Q: What is the target, and what binder do we start from?

A: The target is a nuclear transport factor 2 family protein from Pseudomonadota, possibly one domain of a longer chain. The binder is a nanobody, a single antibody domain that binds mainly through three loops, CDR1, CDR2 and CDR3. Both chains are numbered sequentially from their first residue.

Target sequence: MTVEAIRNTMDALIQAGSNFDIDALDRLYHTDMQIQMIDMEGNLNKADKQGFMAMFKGMAESATGPMNTWAQFNDITADGNNGHVLITRKNELGGSPSLLVLSIDLAFEDNRWQVIREVIFIRPDTGDYPGEEN
Starting nanobody: QVQLQESGGGLVQAGGSLRLSCAASGSPFSKDINTWYRQAPGKQREWVATMLKSGSTLYASSVEGRFTLSRDNAKNTVYLQMNSLKPEDTAVYYCNLMRGLRFYWGQGTQVTVSS

The two are predicted to dock like this:
């Protein structure tokens, strides 16, 4: 099923990103991928695939272990060769526990789903969100 | 605690060159990842270039071949050499430093390229 294939791609992305698996990320990210990230201070930061991969390469050199893999899939939709995922993540991006809300676009090309756009909103993880231990 | 200060911005004509500096206080750069971002008026802050701990460098396609990162560990300073400048390079340039998973930002330096 197409939604299942998109879900499997997202599961692979979560594992690759959390473990700083550069080769896996390179395969999962479409060549034309664009990132827009709103940091905790409200600044909008933009990068292409190479810029976002540079961040993961830097994290791989600096990290002492994998990031948190917690995820809540809020919505998964598909329309032909286009997919969209709304997902909530928790991890240590930014050097402290963070809550991320991501809007992710995927394209089906080269007989696989690839991430082509991420919009990422980063907030502090205060433990007050649904499904969290208080 | 790391504090970053950018310098070297200014007004230059198209085709000209500038060298930006990013100096850190508090501790050495040699174990850090340095990234430059820029923000043009009315636009998003966009990635420009990254220097890894190894000294390897990565550049956005819009600046590749024109911009060069270098590092002077003795002066605890990273440089962005910008050649063949275009009006489209007009922006505030921000130094970013990643230590562990923590990011530090400078206040930015203005670069203006006139046609």
């Amino acid at each position: 099923m197409t939604v299942e294939a998109i879900r499997n791609t997202m599961d692979a992305l979560i594992q690759a990103g959390s473990n700083f698996d550069i080769d896996a990320l390179d395969r999962l990210y479409h060549t034309d991928m664009q990132i827009q990230m709103i940091d905790m201070e409200g600044n909008l930061n933009k990068a292409d695939k190479q810029g976002f991969m540079a961040m993961f390469k830097g994290m791989a050199e600096s990290a002492t272990g994998p990031m948190n893999t917690w995820a809540q899939f809020n919505d998964i939709t598909a329309d032909g060769n286009n997919g969209h995922v709304l997902i909530t993540r928790k991890n240590e991006l930014g050097g402290s526990p963070s809550l991320l809300v991501l809007s992710i676009d995927l394209a089906f090309e080269d007989n696989r789903w690839q991430v082509i756009r991420e919009v990422i909103f980063i907030r502090p993880d205060t433990g007050d969100y649904p499904g969290e231990e208080n | 605690q790391v504090q970053l200060q950018e310098s070297g911005g200014g007004l230059v004509q198209a085709g000209g060159s500038l060298r930006l500096s990013c100096a850190a206080s508090g501790s050495p750069f040699s174990k850090d990842i340095n990234t430059w971002y820029r923000q043009a008026p009315g636009k998003q802050r966009e990635w420009v270039a990254t220097m890894l701990k190894s000294g390897s460098t990565l550049y956005a396609s819009s600046v590749e071949g024109r911009f060069t990162l270098s590092r002077d560990n003795a002066k605890n300073t990273v440089y962005l050499q910008m050649n063949s400048l275009k009006p489209e390079d007009t922006a505030v340039y921000y130094c970013n430093l990643m230590r562990g998973l923590r990011f530090y930002w400078g206040q930015g330096t203005q670069v203006t390229v006139s046609s």

Q: Where does the starting design sit?

A: Mostly along a target helix, from Gln50 to Ser62, and on the neighboring strand at Leu44, Asn45 and Lys46. In CDR1, Ile33 meets Gly58. In CDR2, Thr50 and Leu58 lie against Ala54, Leu52 against Lys57, and Lys53 bonds with Glu61 and Ser62. In CDR3, Met98, Leu101 and Phe103 cover Met55, Met59 and Gly94, among others. The poses and the effects on binding are all computed; nothing here has been measured.

Q: Begin in CDR1, with Pro28Ile and Thr35Ile. Neither old residue has a steady target contact. Do these replacements improve complementarity with the target?

A: No, binding is predicted to worsen greatly, and the starting design remains the working design. The new pose is too uncertain to read contacts from, and the old contacts don't explain the drop.

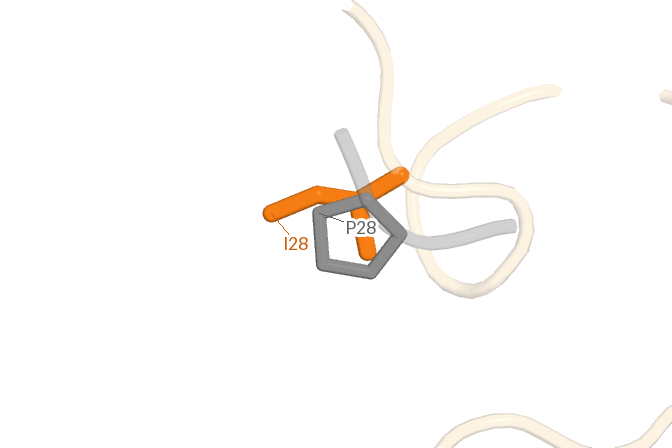
Close-up of Pro28Ile, with the old side chain in gray and the new one in orange; target residues would be blue, but none is close enough to be drawn. Dashes in these pictures mark polar contacts in a single prediction; the description keeps to bonds found in a majority of the models.

Q: Next, Thr50Ile and Leu58Val in CDR2, with Arg99Gln in CDR3. Thr50 and Leu58 both touch the target's Ala54, while Arg99 touches nothing steadily. Is stronger binding than the working design's expected?

A: No, binding is predicted to weaken, so the starting design stays. The model doesn't settle on a reliable pose, and nothing in the contacts shows which of the three is responsible.

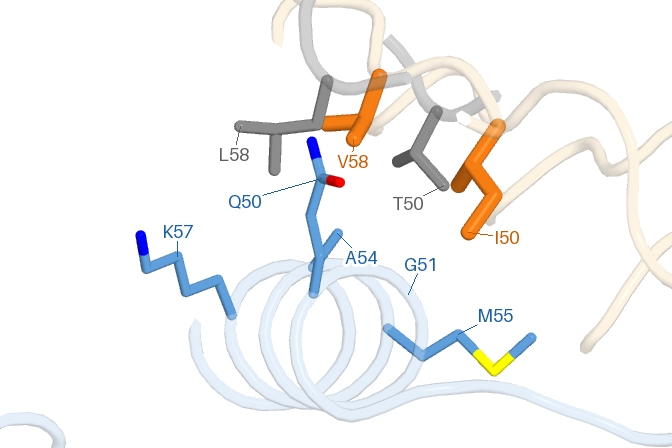
Close-up of Leu58Val and Thr50Ile, with the target's Gln50, Gly51, Ala54, Met55 and Lys57.

Q: Good or bad for binding: Lys53Asn, Ser54Gly and Phe103Ile? Lys53 hydrogen-bonds with Glu61 and Ser62, Ser54 only grazes Glu61, and Phe103 lies against Met55 and Gly94.

A: Bad, by a large predicted margin, and the working design is unchanged. The new contacts can't be read with confidence. One plausible factor is Phe103Ile, which trades an aromatic ring for a smaller side chain, but the three replacements aren't separated.

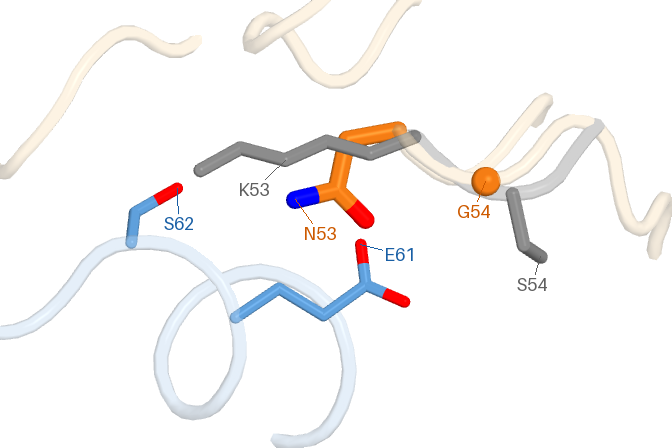
Close-up of Lys53Asn and Ser54Gly, laid onto the earlier design's pose, with the target's Glu61 and Ser62.

Q: Take Thr50Ile and Leu58Val again, now with Asp32Asn in CDR1. Asp32 has no steady contact; Thr50 and Leu58 still touch Ala54. Would this hurt how the binder holds the target?

A: No, it is predicted to help, and by a large margin. This becomes the working design. Ile50 now reaches Gly51 and Met55, Val58 keeps Ala54, and Asn32 still touches nothing steadily. The whole pose shifts: Tyr37 and Trp47 gain hydrogen bonds to the target's Asn45, Lys46 and Asp48, while Gln44 and Arg45 lose contacts with the strand. Isoleucine is greasier than threonine, which probably suits Met55, though the credit is shared among three replacements.

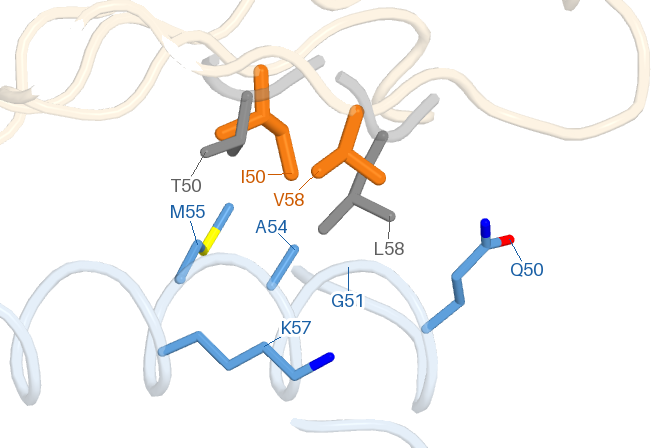
Close-up of Thr50Ile and Leu58Val, with the target's Gln50, Gly51, Ala54, Met55 and Lys57.

Q: On that design, consider Ser54His and Val58Tyr in CDR2 with Gly100Gln in CDR3. Ser54 hydrogen-bonds to Glu61, Val58 touches Ala54, and Gly100 brushes Gly94. Does complementarity improve?

A: No, predicted binding is far worse, and the working design stands. No dependable pose emerges. All three new side chains are larger than the old ones, so crowding is a reasonable suspicion.

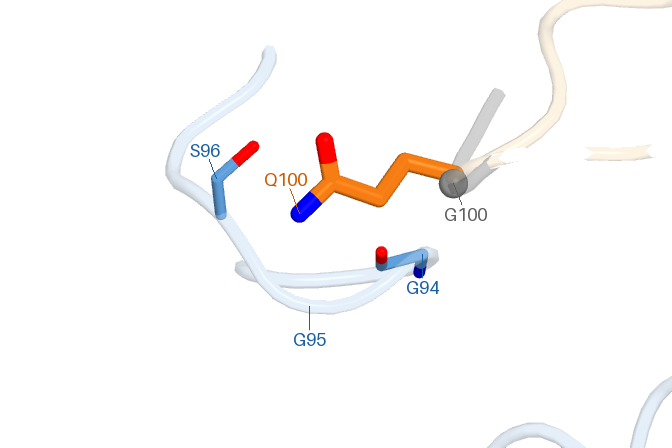
Close-up of Gly100Gln, laid onto the earlier design's pose, with the target's Gly94, Gly95 and Ser96.

Q: Now Lys53Ser and Arg99Gln. Lys53 hydrogen-bonds to Ser62, and Arg99 has no steady contact. Does stronger binding than the working design's result?

A: Yes, binding is predicted to be stronger, and this pair is carried forward. Yet Ser53 merely grazes Glu61, and Gln99 touches nothing steadily. A hydrogen bond is lost and none replaces it, so the contacts don't explain the gain.

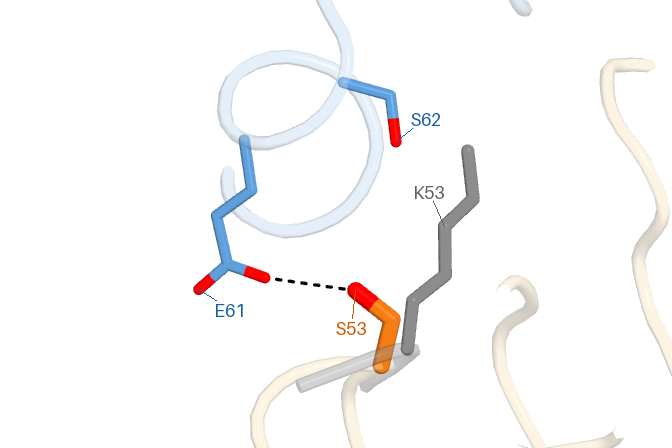
Close-up of Lys53Ser, with the target's Glu61 and Ser62.

Q: Good or bad: Lys31Glu, Asn34Thr and Thr35Ile, all in CDR1? Only Thr35 comes near the target, lightly touching Met55.

A: Bad, by prediction, so the working design stays. Ile35 does settle against Met55, and Tyr37 and Trp105 pick up contacts with Asn45, but Phe103 loses Asn43. Lys31Glu reverses a charge, though neither version touches the target steadily, so the cause remains open.

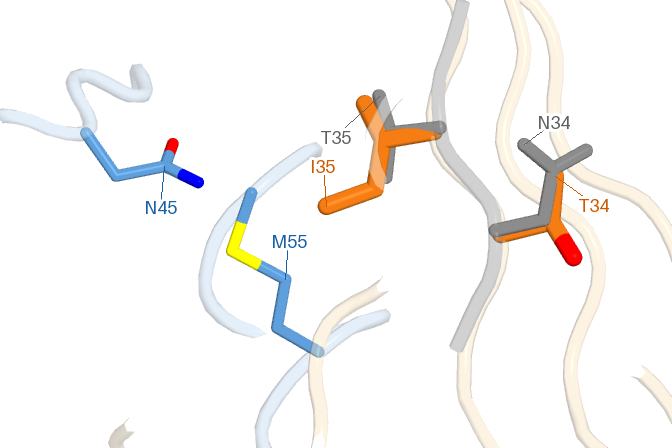
Close-up of Thr35Ile and Asn34Thr, with the target's Asn45 and Met55.

Q: Would Ile33Phe, Leu52Thr and Gln99Arg hurt binding? Ile33 rests on Met55 and Gly58, Leu52 on Gly58, and Gln99 on nothing steady.

A: Yes, they are predicted to hurt badly, and the working design is kept. The pose is unreliable. Leu52Thr gives up greasy surface beside Gly58, and Ile33Phe adds bulk there; either might contribute.

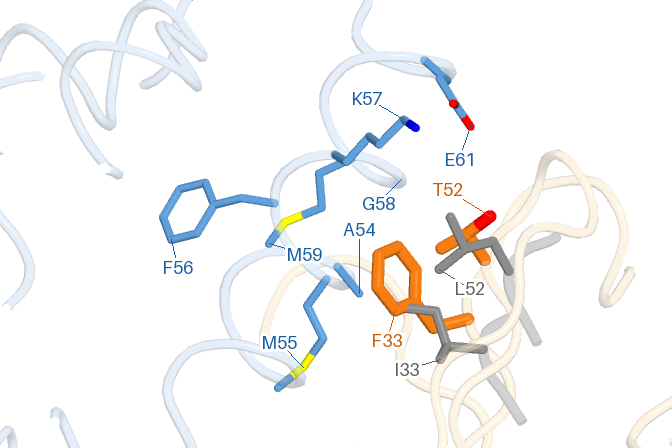
Close-up of Ile33Phe and Leu52Thr, with target residues including Ala54, Met55, Gly58 and Glu61.

Q: Asn34Thr and Thr35Ile return, this time with Ser53Lys. Asn34 has no steady contact, Thr35 lightly touches Met55, and Ser53 grazes Glu61. Is complementarity improved?

A: Yes, binding is predicted to improve, and this becomes the working design. Ile35 lies against Met55. Lys53 bonds to Glu61 through its backbone and also hydrogen-bonds to Ser62. Leu52 and Ser54 gain contacts with Glu61, and Ile50 with Ala54, while Tyr37 loses its bond to Asn45. Lysine's positive charge plausibly suits acidic Glu61, but the earlier gain with Lys53Ser means that can't be the whole story.

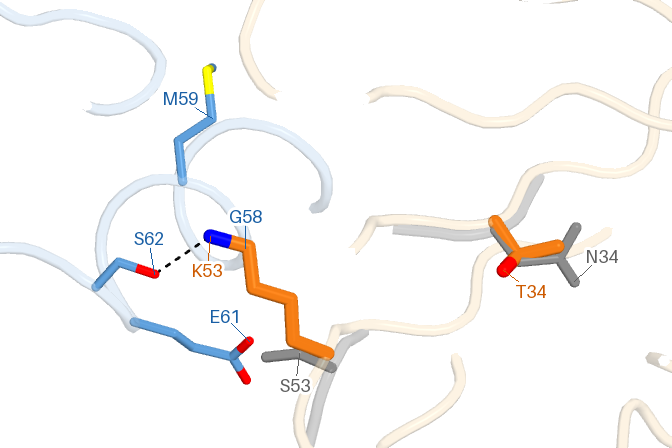
Close-up of Ser53Lys and Asn34Thr, with the target's Gly58, Met59, Glu61 and Ser62.

Q: Do Ile50Thr, Asn96Lys and Met98Pro give stronger binding than this? Ile50 touches Gly51 and Ala54, Asn96 hydrogen-bonds to Asn45, and Met98 touches Met55.

A: No, binding is predicted to weaken greatly, and the working design holds. No trustworthy pose shows new contacts. Proline is smaller and more rigid than methionine, which may cost contact with Met55, but three replacements changed together.

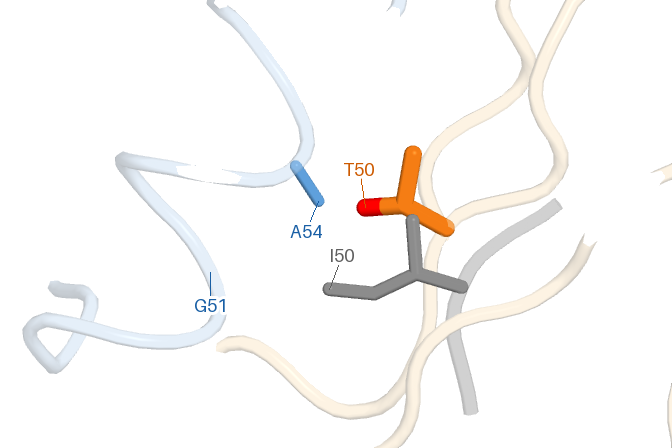
Close-up of Ile50Thr, with the target's Gly51 and Ala54.

Q: Good or bad: Ile50Thr, Val58Phe and Gly100Pro? Ile50 touches Gly51 and Ala54, Val58 touches Ala54, and Gly100 brushes Gly94.

A: Bad, with a large predicted loss, so nothing is carried forward. The pose is again uncertain. Phenylalanine is much bulkier than valine and may not fit comfortably beside Ala54.

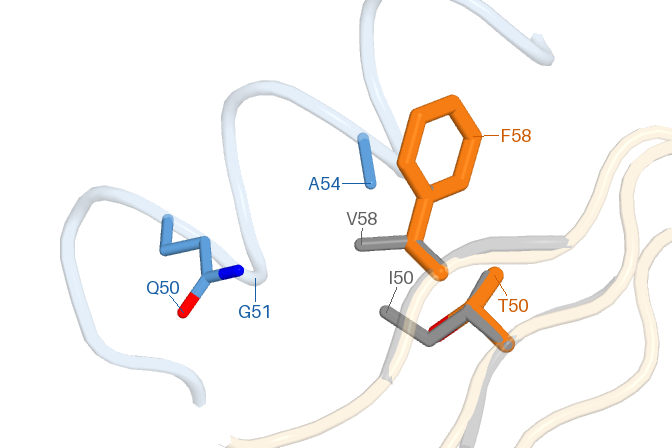
Close-up of Ile50Thr and Val58Phe, laid onto the earlier design's pose, with the target's Gln50, Gly51 and Ala54.

Q: Would Asn96Leu and Gly100Arg, both in CDR3, hurt? Asn96 hydrogen-bonds to Asn45, and Gly100 brushes Gly94.

A: Yes, they are predicted to hurt a great deal, and the working design stays. Arg100 does gain contacts with Met59, Leu93 and Gly95 and a hydrogen bond to the backbone of Glu92. But Leu96 only grazes Asn45, and contacts from Leu52, Leu101 and Phe103 disappear. Leucine can't replace asparagine's side-chain hydrogen bonding, a likely part of the cost.

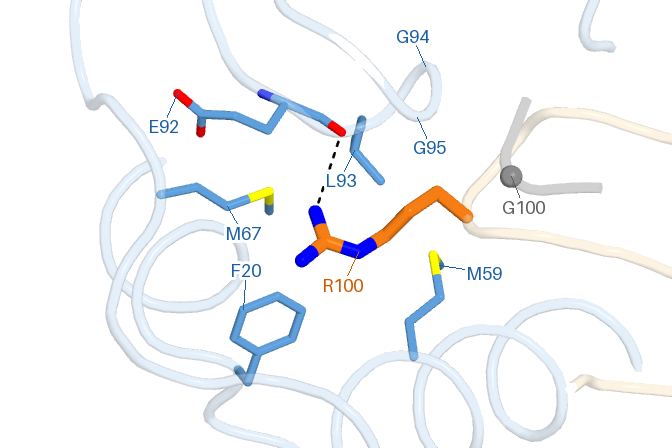
Close-up of Gly100Arg, with target residues including Met59, Glu92, Leu93, Gly94 and Gly95.

Q: Does Ile50Thr with Thr57Ala improve complementarity? Ile50 touches Gly51 and Ala54; Thr57 has no steady contact.

A: No, binding is predicted to worsen greatly, and the working design remains. The new pose can't be trusted in detail. Since Thr57 touches nothing steadily, suspicion falls on Ile50Thr, which gives up greasy surface, though the pair isn't separated.

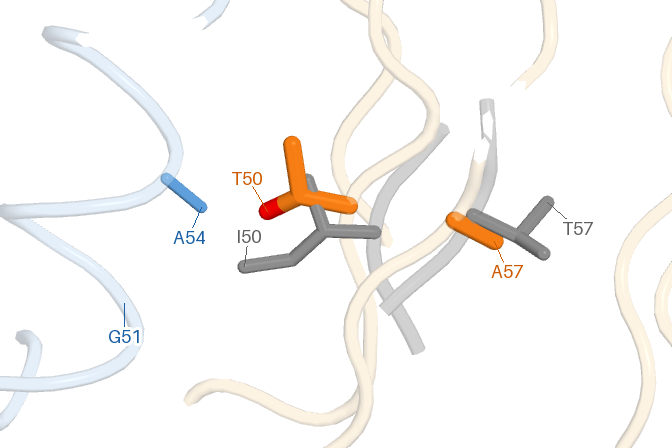
Close-up of Ile50Thr and Thr57Ala, with the target's Gly51 and Ala54.

Q: Is binding stronger with Leu52Arg, Ser54His and Met98Tyr? Leu52 touches Gly58 and Glu61, Ser54 hydrogen-bonds to Glu61, and Met98 touches Met55.

A: No, it is predicted to be much weaker, so the working design is retained. The modelled pose is unclear. Leu52Arg swaps a greasy side chain for a larger, charged one, a plausible handicap beside Gly58.

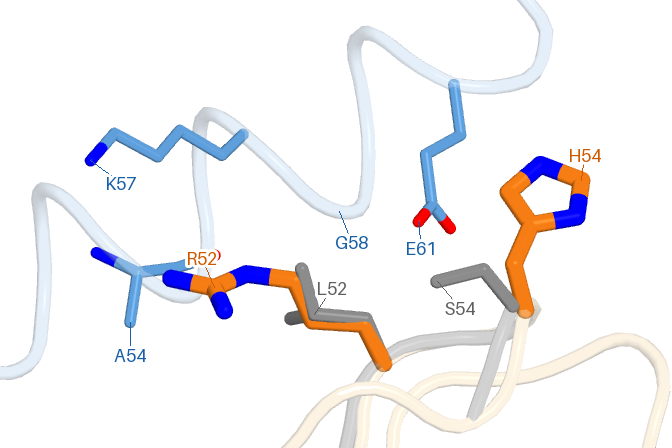
Close-up of Leu52Arg and Ser54His, laid onto the earlier design's pose, with the target's Ala54, Lys57, Gly58 and Glu61.

Q: Good or bad: Leu52Tyr and Phe103Tyr? Leu52 touches Gly58 and Glu61. Phe103 touches Met37, Ile38, Asp39, Asn43, Leu44, Asn45 and Ile122, and its backbone bonds to Asp39 and Asn43.

A: Bad, with a large predicted loss, and the working design is unchanged. The pose is uncertain. Phe103Tyr keeps the ring but adds a polar hydroxyl, which may sit poorly among so many greasy neighbors; Leu52Tyr may share the blame.

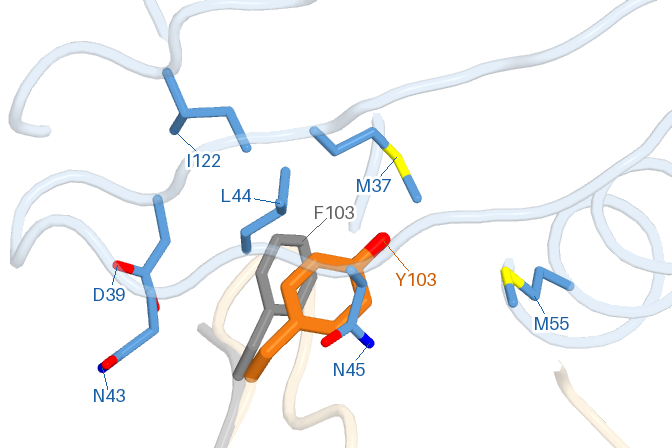
Close-up of Phe103Tyr, laid onto the earlier design's pose, with target residues including Met37, Asp39, Asn43, Leu44 and Ile122.

Q: Would Ile33Asp, Leu101Gly and Phe103Gln hurt? Ile33 touches Met55 and Gly58, Leu101 touches Leu93, Gly94 and Ile122, and Phe103 has the broad contacts just described.

A: Yes, they are predicted to hurt severely, and the working design stays as it was. No reliable contacts replace the old ones. All three remove greasy surface from places where the target is largely greasy, the likeliest reason.

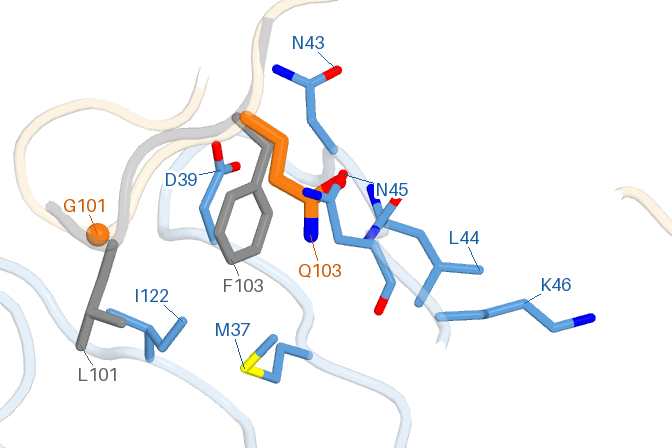
Close-up of Phe103Gln and Leu101Gly, laid onto the earlier design's pose, with target residues including Met37, Asp39, Asn43, Leu44 and Ile122.

Q: Which design is best overall?

A: The one that brought in Asn34Thr, Thr35Ile and Ser53Lys. Against the start it carries Asp32Asn, Asn34Thr, Thr35Ile, Thr50Ile, Leu58Val and Arg99Gln, with Lys53 back in place. It is predicted to bind far better than the start, and its modelled interface is confident.

Best design: QVQLQESGGGLVQAGGSLRLSCAASGSPFSKNITIWYRQAPGKQREWVAIMLKSGSTVYASSVEGRFTLSRDNAKNTVYLQMNSLKPEDTAVYYCNLMQGLRFYWGQGTQVTVSS

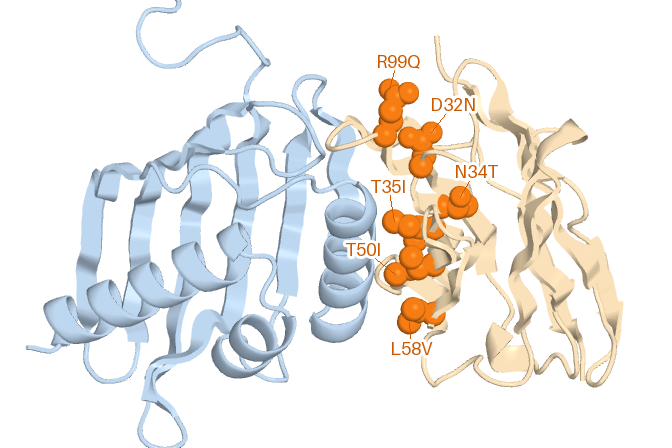
The whole final complex, with the target in pale blue, the binder in pale orange, and the side chains that differ from the start as orange spheres.

Q: So what does this target want from a binder?

A: The predictions favor greasy side chains of the right size along the helix: Ile33, Ile35 and Met98 by Met55, Ile50 and Val58 by Ala54, and Leu52 by Gly58. Position 50 has the steadiest support, since every return to threonine came with a large predicted loss. At 58, leucine and valine both appear in workable designs, while tyrosine and phenylalanine appear only in failing sets.

In CDR3, the predictions favor keeping Phe103 and Leu101 against the greasy patch around Leu44, Leu93 and Ile122, and a polar Asn96 facing Asn45. Gly100 is best left small: glutamine, proline and arginine all came with large losses.

Near Glu61, a small polar Ser54 is favored over glycine or histidine. Position 53 is less settled, because lysine and serine each arrived in an improving set. Ile35 also appeared in failing sets, so its value seems to depend on its companions. What to avoid is polar or charged groups in the greasy contacts, and extra bulk at 58 and 100. Most replacements were tried in groups, so these are leanings, not isolated effects.